Scientist: The target is mitochondrial acyl carrier protein 2 from Arabidopsis thaliana, or possibly one domain of it. The site is a mostly helical surface where acidic side chains surround a few hydrophobic ones, and the design is an 88-residue minibinder.

The target sequence is: SEEVRGSFLDKSEVTDRVLSVVKNFQKVDPSKVTPKANFQNDLGLDSLDSVEVVMALEEEFGFEIPDNEADKIQSIDLAVDFIASHPQAK

The starting binder is: MSEEELQRYLWRKYGDGMGDMLEFSKERHPGRLSPKLFRRLIFYAQRMLREGDEDLELVRDPAARRRLRAAFRSRAEEVERKLRELAQ

Modelled complex:
């Protein structure tokens, strides 16, 4: 509830939502979007794409990721791990 | 990998890489960059400069290393300046 300090989202819910965000990027082949897909190596995303994916995740989950943490998010599983460990994610 | 091939590889990765980020930004955001996107891109450019400086230690020729370091810094300054213009 709202009076309790934020609780963590279920990891499988986070995974599903991250996959959906990434699949919606124009250049991404949806069949290559797997829970461990690397943005550059598996999905062919360039450096701007990677920045934009993380910004889209911030919008989806309703919180801001610090720049130094956003820079480390290079794959779907890393994004899921970070978001699921963050109690402000909605 | 030869010394010349290494130098060309490092320029492609960091020098061209910073420039490509700028060009992709102009194509995908023909209007003004948002303050958040601008901040994120500046952070990425500065990281590429730091990583490029670290990788330049692989270049054994001291004169080539100095030239590339200066070129990376000049490229980063140019990219940052142009990103700022896009954010204005």
């Amino acid at each position: 509830s709202e009076e309790v300090r934020g609780s963590f989202l279920d990891k499988s819910e986070v995974t599903d939502r991250v996959l959906s965000v990434v699949k919606n990027f124009q250049k991404v082949d949806p069949s290559k979007v797997t829970p461990k897909a690397n943005f550059q190596n598996d999905l062919g995303l360039d450096s701007l794409d990677s920045v934009e994916v993380v910004m889209a995740l911030e919008e989806e989950f309703g919180f801001e990721i610090p720049d130094n943490e956003a820079d480390k998010i290079q794959s779907i599983d890393l994004a899921v791990d970070f978001i699921a460990s963050h109690p402000q994610a909605k | 990998m030869s010394e010349e091939e290494l130098q060309r590889y490092l320029w492609r990765k960091y020098g061209d890489g910073m420039g490509d980020m700028l060009e992709f930004s102009k194509e995908r955001h023909p209007g003004r960059l948002s303050p958040k996107l601008f901040r994120r891109l500046i952070f990425y450019a500065q990281r590429m400069l730091r990583e490029g400086d670290e990788d330049l230690e692989l270049v054994r020729d001291p004169a080539a290393r100095r030239r590339l370091r200066a070129a990376f810094r000049s490229r980063a300054e140019e990219v940052e300046r142009k990103l700022r213009e896009l954010a204005q």

How do they fit together?

Colleague: Every structure and binding effect here is computed, not measured. The binder's second helix supplies most contacts, with Lys36, Arg39, Arg40 and Arg47 facing target carboxylates. Its first helix and the following loop meet the target around Leu48 and Glu52.

Scientist: What does K36Y do in the binder's second helix?

Colleague: It is predicted to be severely damaging. Lys36 lies against the target's Met55 and forms a salt bridge with Glu58, whereas the tyrosine variant cannot be placed reliably on the target. The large, rigid ring may fit poorly here. Lysine stays.

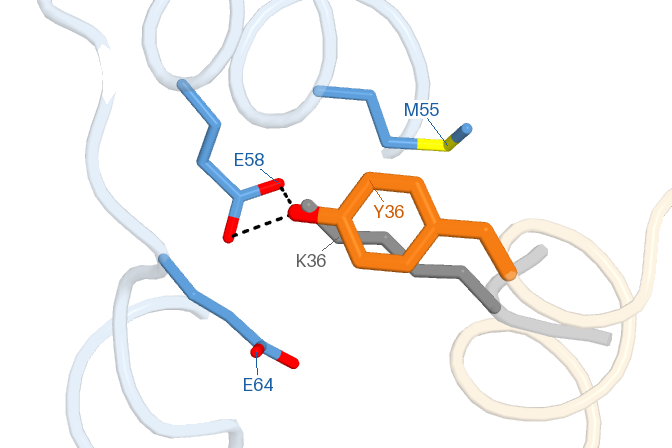
K36Y is shown near target Met55, Glu58 and Glu64, with the old side chain gray, the new one orange and target residues blue. Here and below, any dashes link polar atoms that lie close in one sampled model; the text counts only contacts that most of the models share.

Scientist: And reversing that charge with K36E?

Colleague: The predicted effect is neutral. Glutamate still touches the target's Met55, but puts a negative charge beside Glu58. That suggests the salt bridge is dispensable, and that its loss alone cannot explain the tyrosine result. The starting design stands.

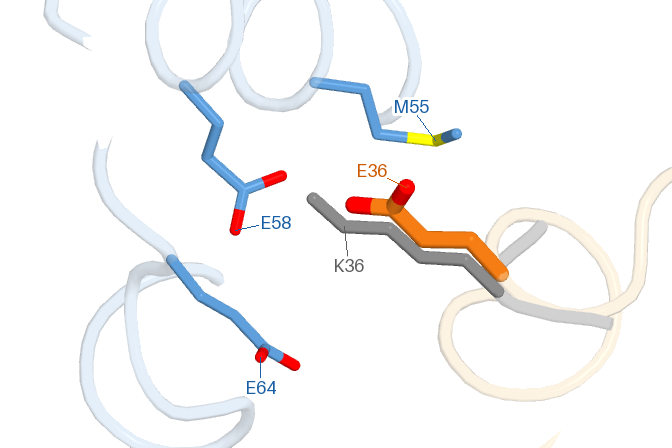
K36E is shown with target Met55, Glu58 and Glu64.

Scientist: What about H29Y, in the binder's loop?

Colleague: It is expected to enhance affinity. Histidine makes a hydrogen bond to the target's Glu52; tyrosine keeps that bond and also rests against Leu48 and Glu52. The larger ring probably buries more surface while still satisfying the carboxylate. This variant becomes the best design so far.

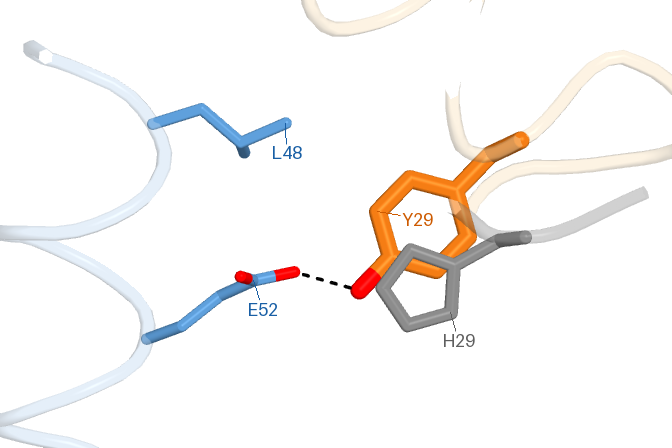
H29Y appears beside target Leu48 and Glu52.

Scientist: On that background, how does Y44A fare in the second helix?

Colleague: The predicted effect is strongly positive, and the change is carried forward. Tyr44 lies against the target's Ser47, while alanine only grazes Val51 and Asp71. Binder Met48 takes up the Ser47 contact, but binder Phe24 and Leu41 lose target Leu48, and binder Leu37 loses target Met55. These contacts do not explain so large a gain; perhaps removing the ring lets the helix settle more comfortably.

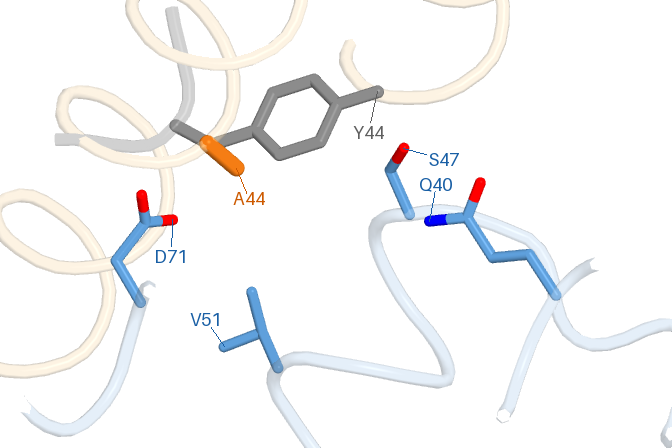
Y44A is shown among target Gln40, Ser47, Val51 and Asp71.

Scientist: What happens with R39K, on the same helix?

Colleague: It is predicted to be tolerated, without a gain, so arginine stays. Arg39 forms salt bridges with the target's Glu64 and Asp67, while lysine hardly reaches Asp67. Binder Lys36 also loses touch with Glu64. Those bridges seem to add little, although the positive charge itself could still matter.

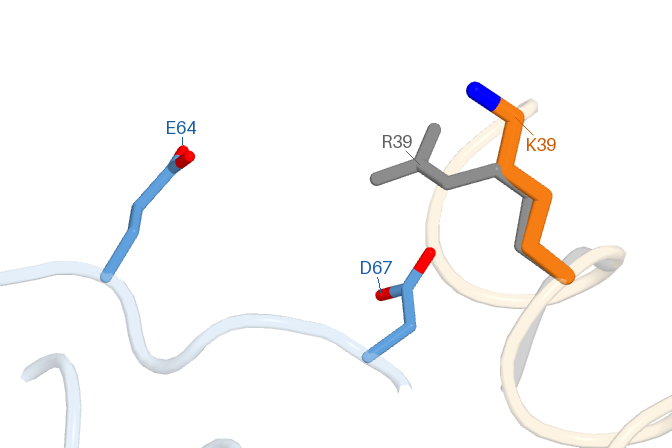
R39K is shown with target Glu64 and Asp67.

Scientist: And next door, R40F?

Colleague: That is expected to reduce affinity sharply. Arg40 pairs with the target's Glu58 and Asp67, hydrogen-bonds to the backbone of Ile65, and sits against Val51, Asp67 and Ala70. Phenylalanine can make none of those polar bonds, which probably explains why no dependable bound arrangement emerges. Arg40 is retained.

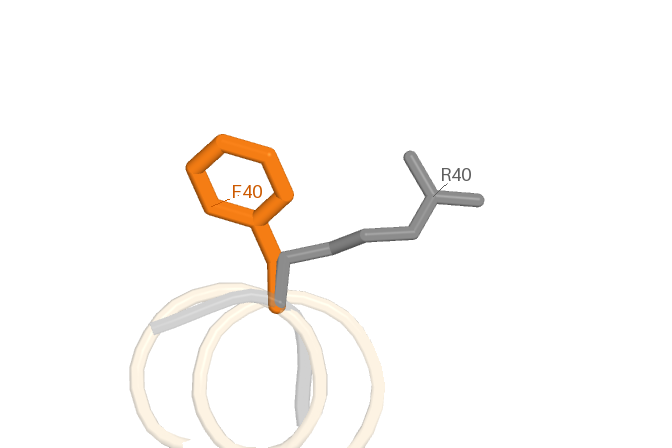
R40F is shown with the old binder laid onto the new pose, and no target residue near enough to draw.

Scientist: How about R28H, in the first helix?

Colleague: It is predicted to be deleterious and is not kept. In the best design so far, Arg28 touches the target's Leu48 and Glu52 and forms salt bridges with Asp49 and Glu52. Histidine manages only a hydrogen bond to Glu52. Lost packing or charge may account for the cost on this background.

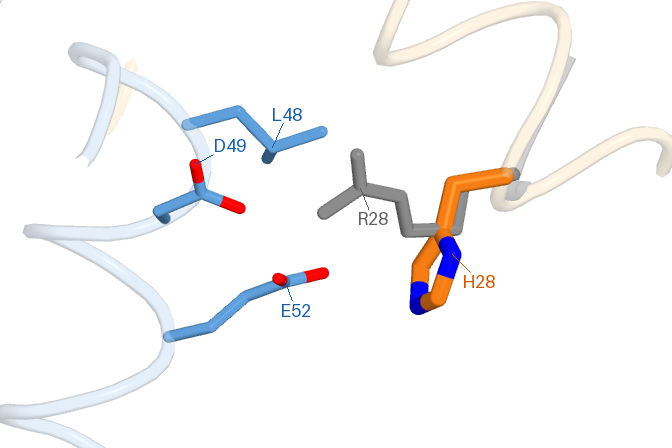
R28H appears with target Leu48, Asp49 and Glu52.

Scientist: What does M21F do, earlier in that helix?

Colleague: Predicted affinity is essentially unchanged, so methionine remains. Both side chains cover the target's Ser47 and Leu48. Binder Leu37 regains target Met55, while binder Phe24, Lys36 and Arg40 lose contact with target Asp46, Met55 and Val51, respectively. Either hydrophobic residue appears to serve.

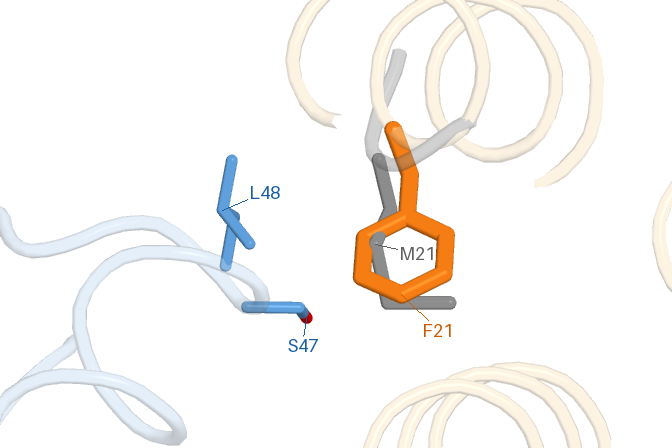
M21F is shown beside target Ser47 and Leu48.

Scientist: And F24Y, also in the first helix?

Colleague: That change is predicted to be neutral and is not adopted. Either ring leans on the target's Asp46, and the added hydroxyl finds no new partner.

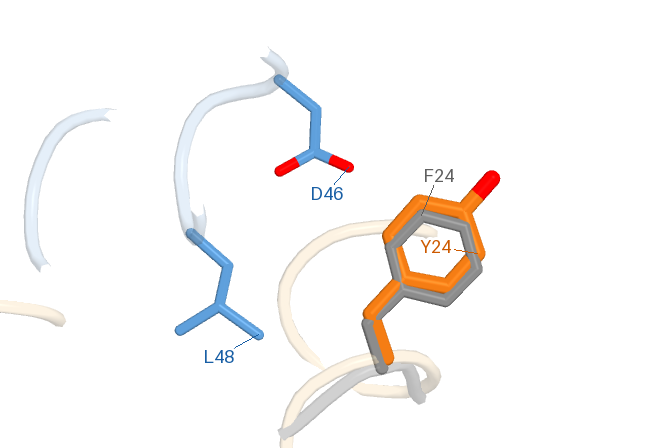
F24Y is shown with target Asp46 and Leu48.

Scientist: What about F24G?

Colleague: It is predicted to be advantageous. The ring's contact with the target's Asp46 disappears, and glycine just brushes Leu48. The contacts offer no clear reason, especially as glycine usually destabilizes helices, but a bulky ring may be an awkward neighbor for that carboxylate. Gly24 joins Tyr29 and Ala44 in the best design so far.

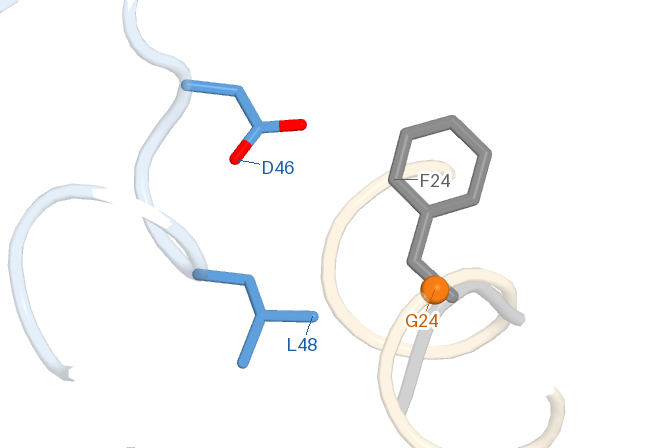
F24G appears near target Asp46 and Leu48.

Scientist: From there, how does G24H compare?

Colleague: Affinity is expected to stay about level. Histidine adds a hydrogen bond to the target's Asp46, and binder Leu41 regains target Leu48, but binder Arg39 loses its bridge to target Glu64. A smaller, polar ring may suit this acidic spot about as well as an empty space. Glycine stays.

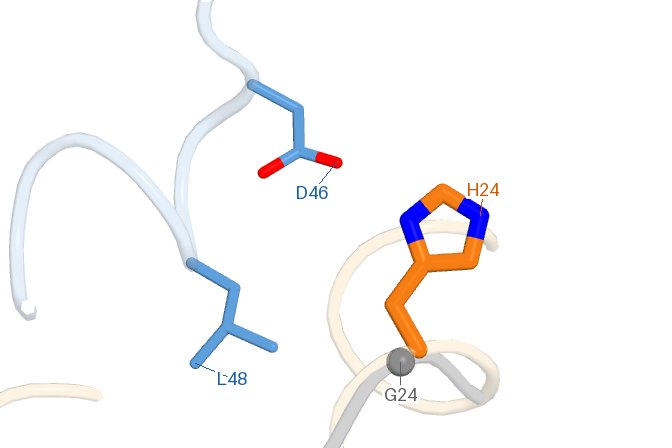
G24H is shown with target Asp46 and Leu48.

Scientist: Returning to binder position 28, what does R28N do?

Colleague: It is predicted to be tolerated, though with no benefit to carry forward. Salt bridges to the target's Asp49 and Glu52 give way to a hydrogen bond with Glu52, and binder Arg39 loses its pairing with target Glu64. Histidine makes the same bond yet fares worse, so lost charge cannot be the whole story. The backgrounds differ: with Gly24 present, Arg28 no longer rests on target Leu48 and may have less to lose.

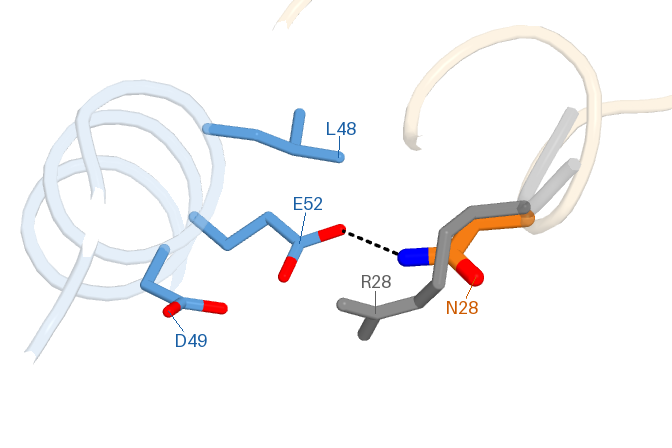
R28N is shown with target Leu48, Asp49 and Glu52.

Scientist: And M21F, now with Gly24 in place?

Colleague: Again the predicted effect is neutral, and Met21 stays. Phenylalanine keeps the contacts with the target's Ser47 and Leu48. Binder Leu37 and Arg47 pick up target Met55 and Gln74, but binder Lys36 and Arg40 shed some packing, and binder Arg28 approaches the like charge of target Lys27. These shifts may cancel out.

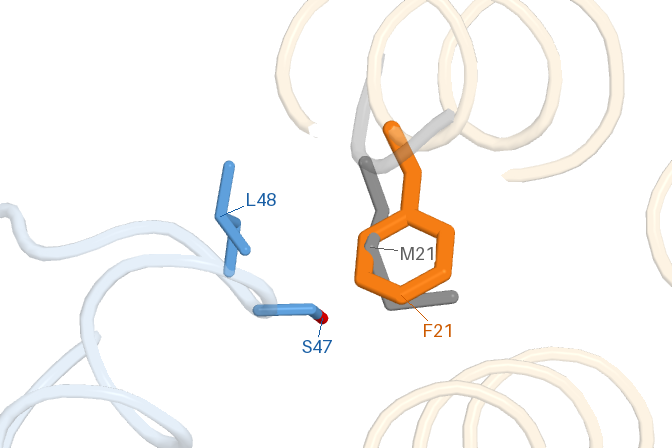
M21F appears next to target Ser47 and Leu48.

Scientist: What about R50N, further along the second helix?

Colleague: No real change in affinity is expected, and it is not kept. Arg50 only skims the target's Asp71, and asparagine has no lasting contact, so the position looks peripheral. Binder Arg28 again moves near target Lys27, without evident cost.

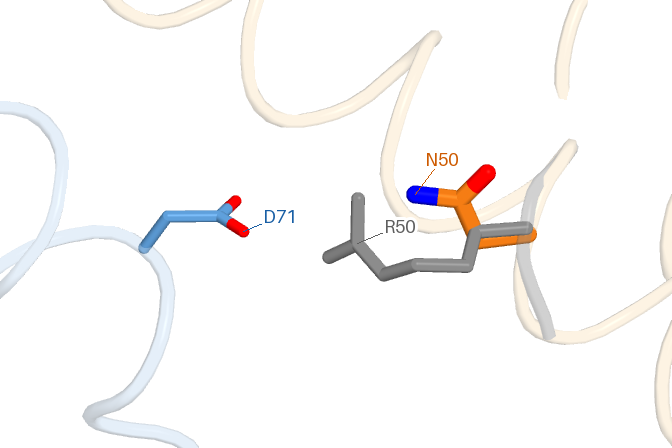
R50N is shown with target Asp71.

Scientist: And R47H, one turn back?

Colleague: The predicted effect is slightly negative, so arginine remains. Both residues lie against the target's Asp71, but the salt bridge becomes a hydrogen bond. Binder Ser25 gains target Leu48, while binder Met21 loses target Ser47, and binder Arg39 and Arg40 lose packing against target Asp67. A mostly uncharged histidine is probably a somewhat poorer partner for Asp71.

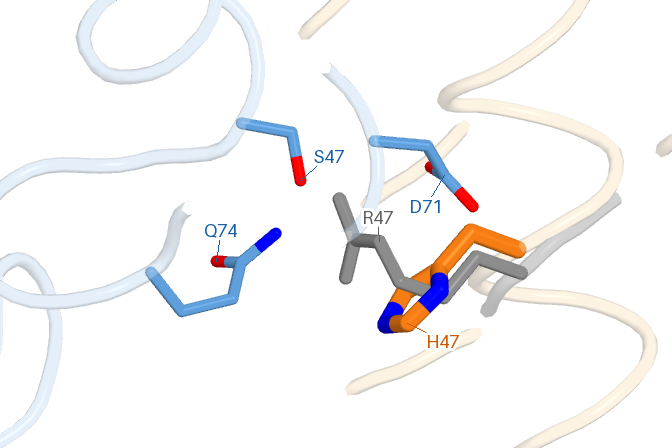
R47H is shown among target Ser47, Asp71 and Gln74.

Scientist: How does K36H fare?

Colleague: It is predicted to be neutral, leaving lysine in place. Histidine preserves the packing against the target's Met55 and Glu64 and replaces the Glu58 salt bridge with a hydrogen bond. Binder Leu37 gains target Met55, while binder Arg39 loses packing against target Asp67. So a small ring seems to fit, at least on this background.

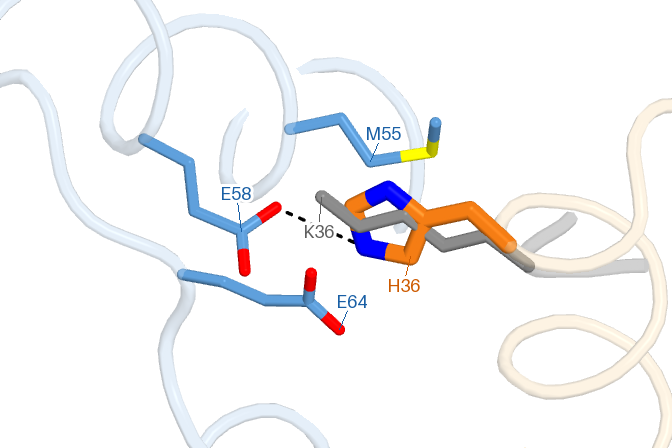
K36H appears with target Met55, Glu58 and Glu64.

Scientist: And K36M?

Colleague: Methionine is predicted to be tolerated, but offers no advantage and is not adopted. It touches the target's Met55 and Glu64 as lysine does, with no bond to Glu58. This suggests that lysine contributes mainly through its hydrocarbon stem.

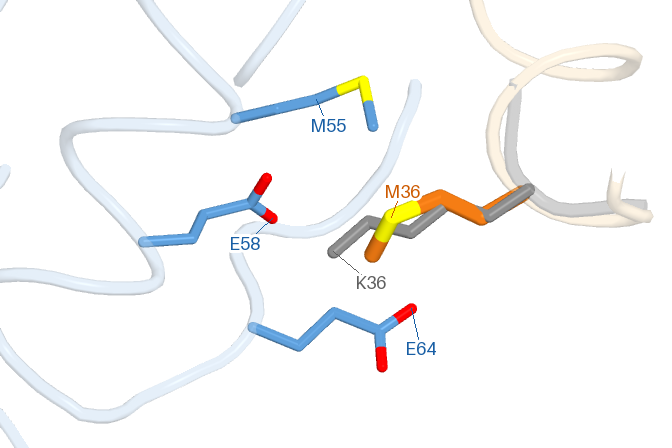
K36M is shown beside target Met55, Glu58 and Glu64.

Scientist: What does M48R do in the second helix?

Colleague: Modelled affinity is about the same, so methionine stays. Contact with the target's Ser47 is traded for a hydrogen bond to Gln40, while binder Arg47 gains a hydrogen bond to the backbone of target Asp71 and touches Gln74. The new polar bonds may merely offset the lost packing.

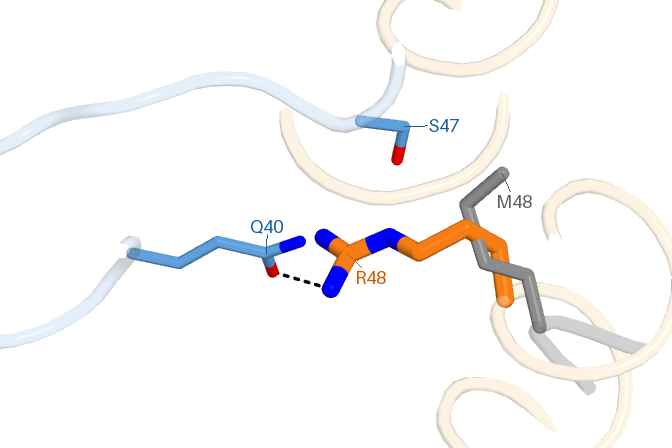
M48R is shown with target Gln40 and Ser47.

Scientist: Which design comes out best overall?

Colleague: The F24G/H29Y/Y44A variant, which is predicted to bind far better than the start and has a confidently modelled interface.

Its sequence is: MSEEELQRYLWRKYGDGMGDMLEGSKERYPGRLSPKLFRRLIFAAQRMLREGDEDLELVRDPAARRRLRAAFRSRAEEVERKLRELAQ

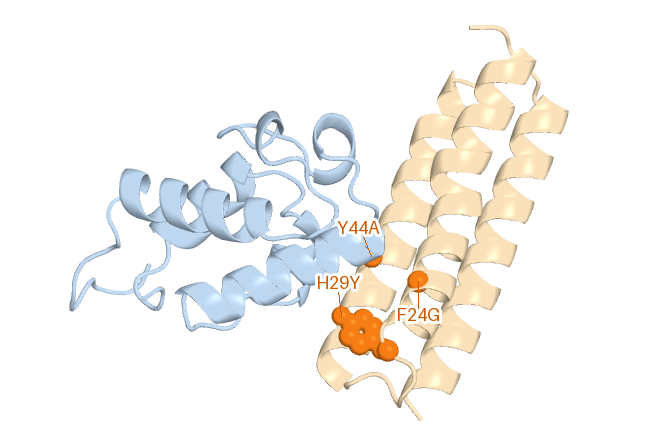
The whole final complex is shown with the target pale blue, the binder pale orange and the positions changed by F24G/H29Y/Y44A as orange spheres.

Scientist: So what does this target want from a binder?

Colleague: The predictions favor a positively charged helix laid along the acidic site. Binder Arg40 appears central, reaching the target's Glu58, Asp67 and Ile65 backbone, and binder Arg47 is slightly preferred to histidine opposite target Asp71. Binder Leu41 and Phe43 add packing, though no variant tests them. At the target's Glu52, a tyrosine at binder position 29 is favored, supplying both packing and a hydrogen bond.

Not every salt bridge seems necessary. Binder position 36 accepts several side chains that reach target Met55, position 39 accepts lysine, and position 28 accepts asparagine when Gly24 is present. Elsewhere on the binder, the predictions favor methionine or phenylalanine at 21, glycine or histidine at 24, and a small alanine at 44. They argue against phenylalanine at 40, tyrosine at 36 or 44, either of those rings at 24, and histidine at 28.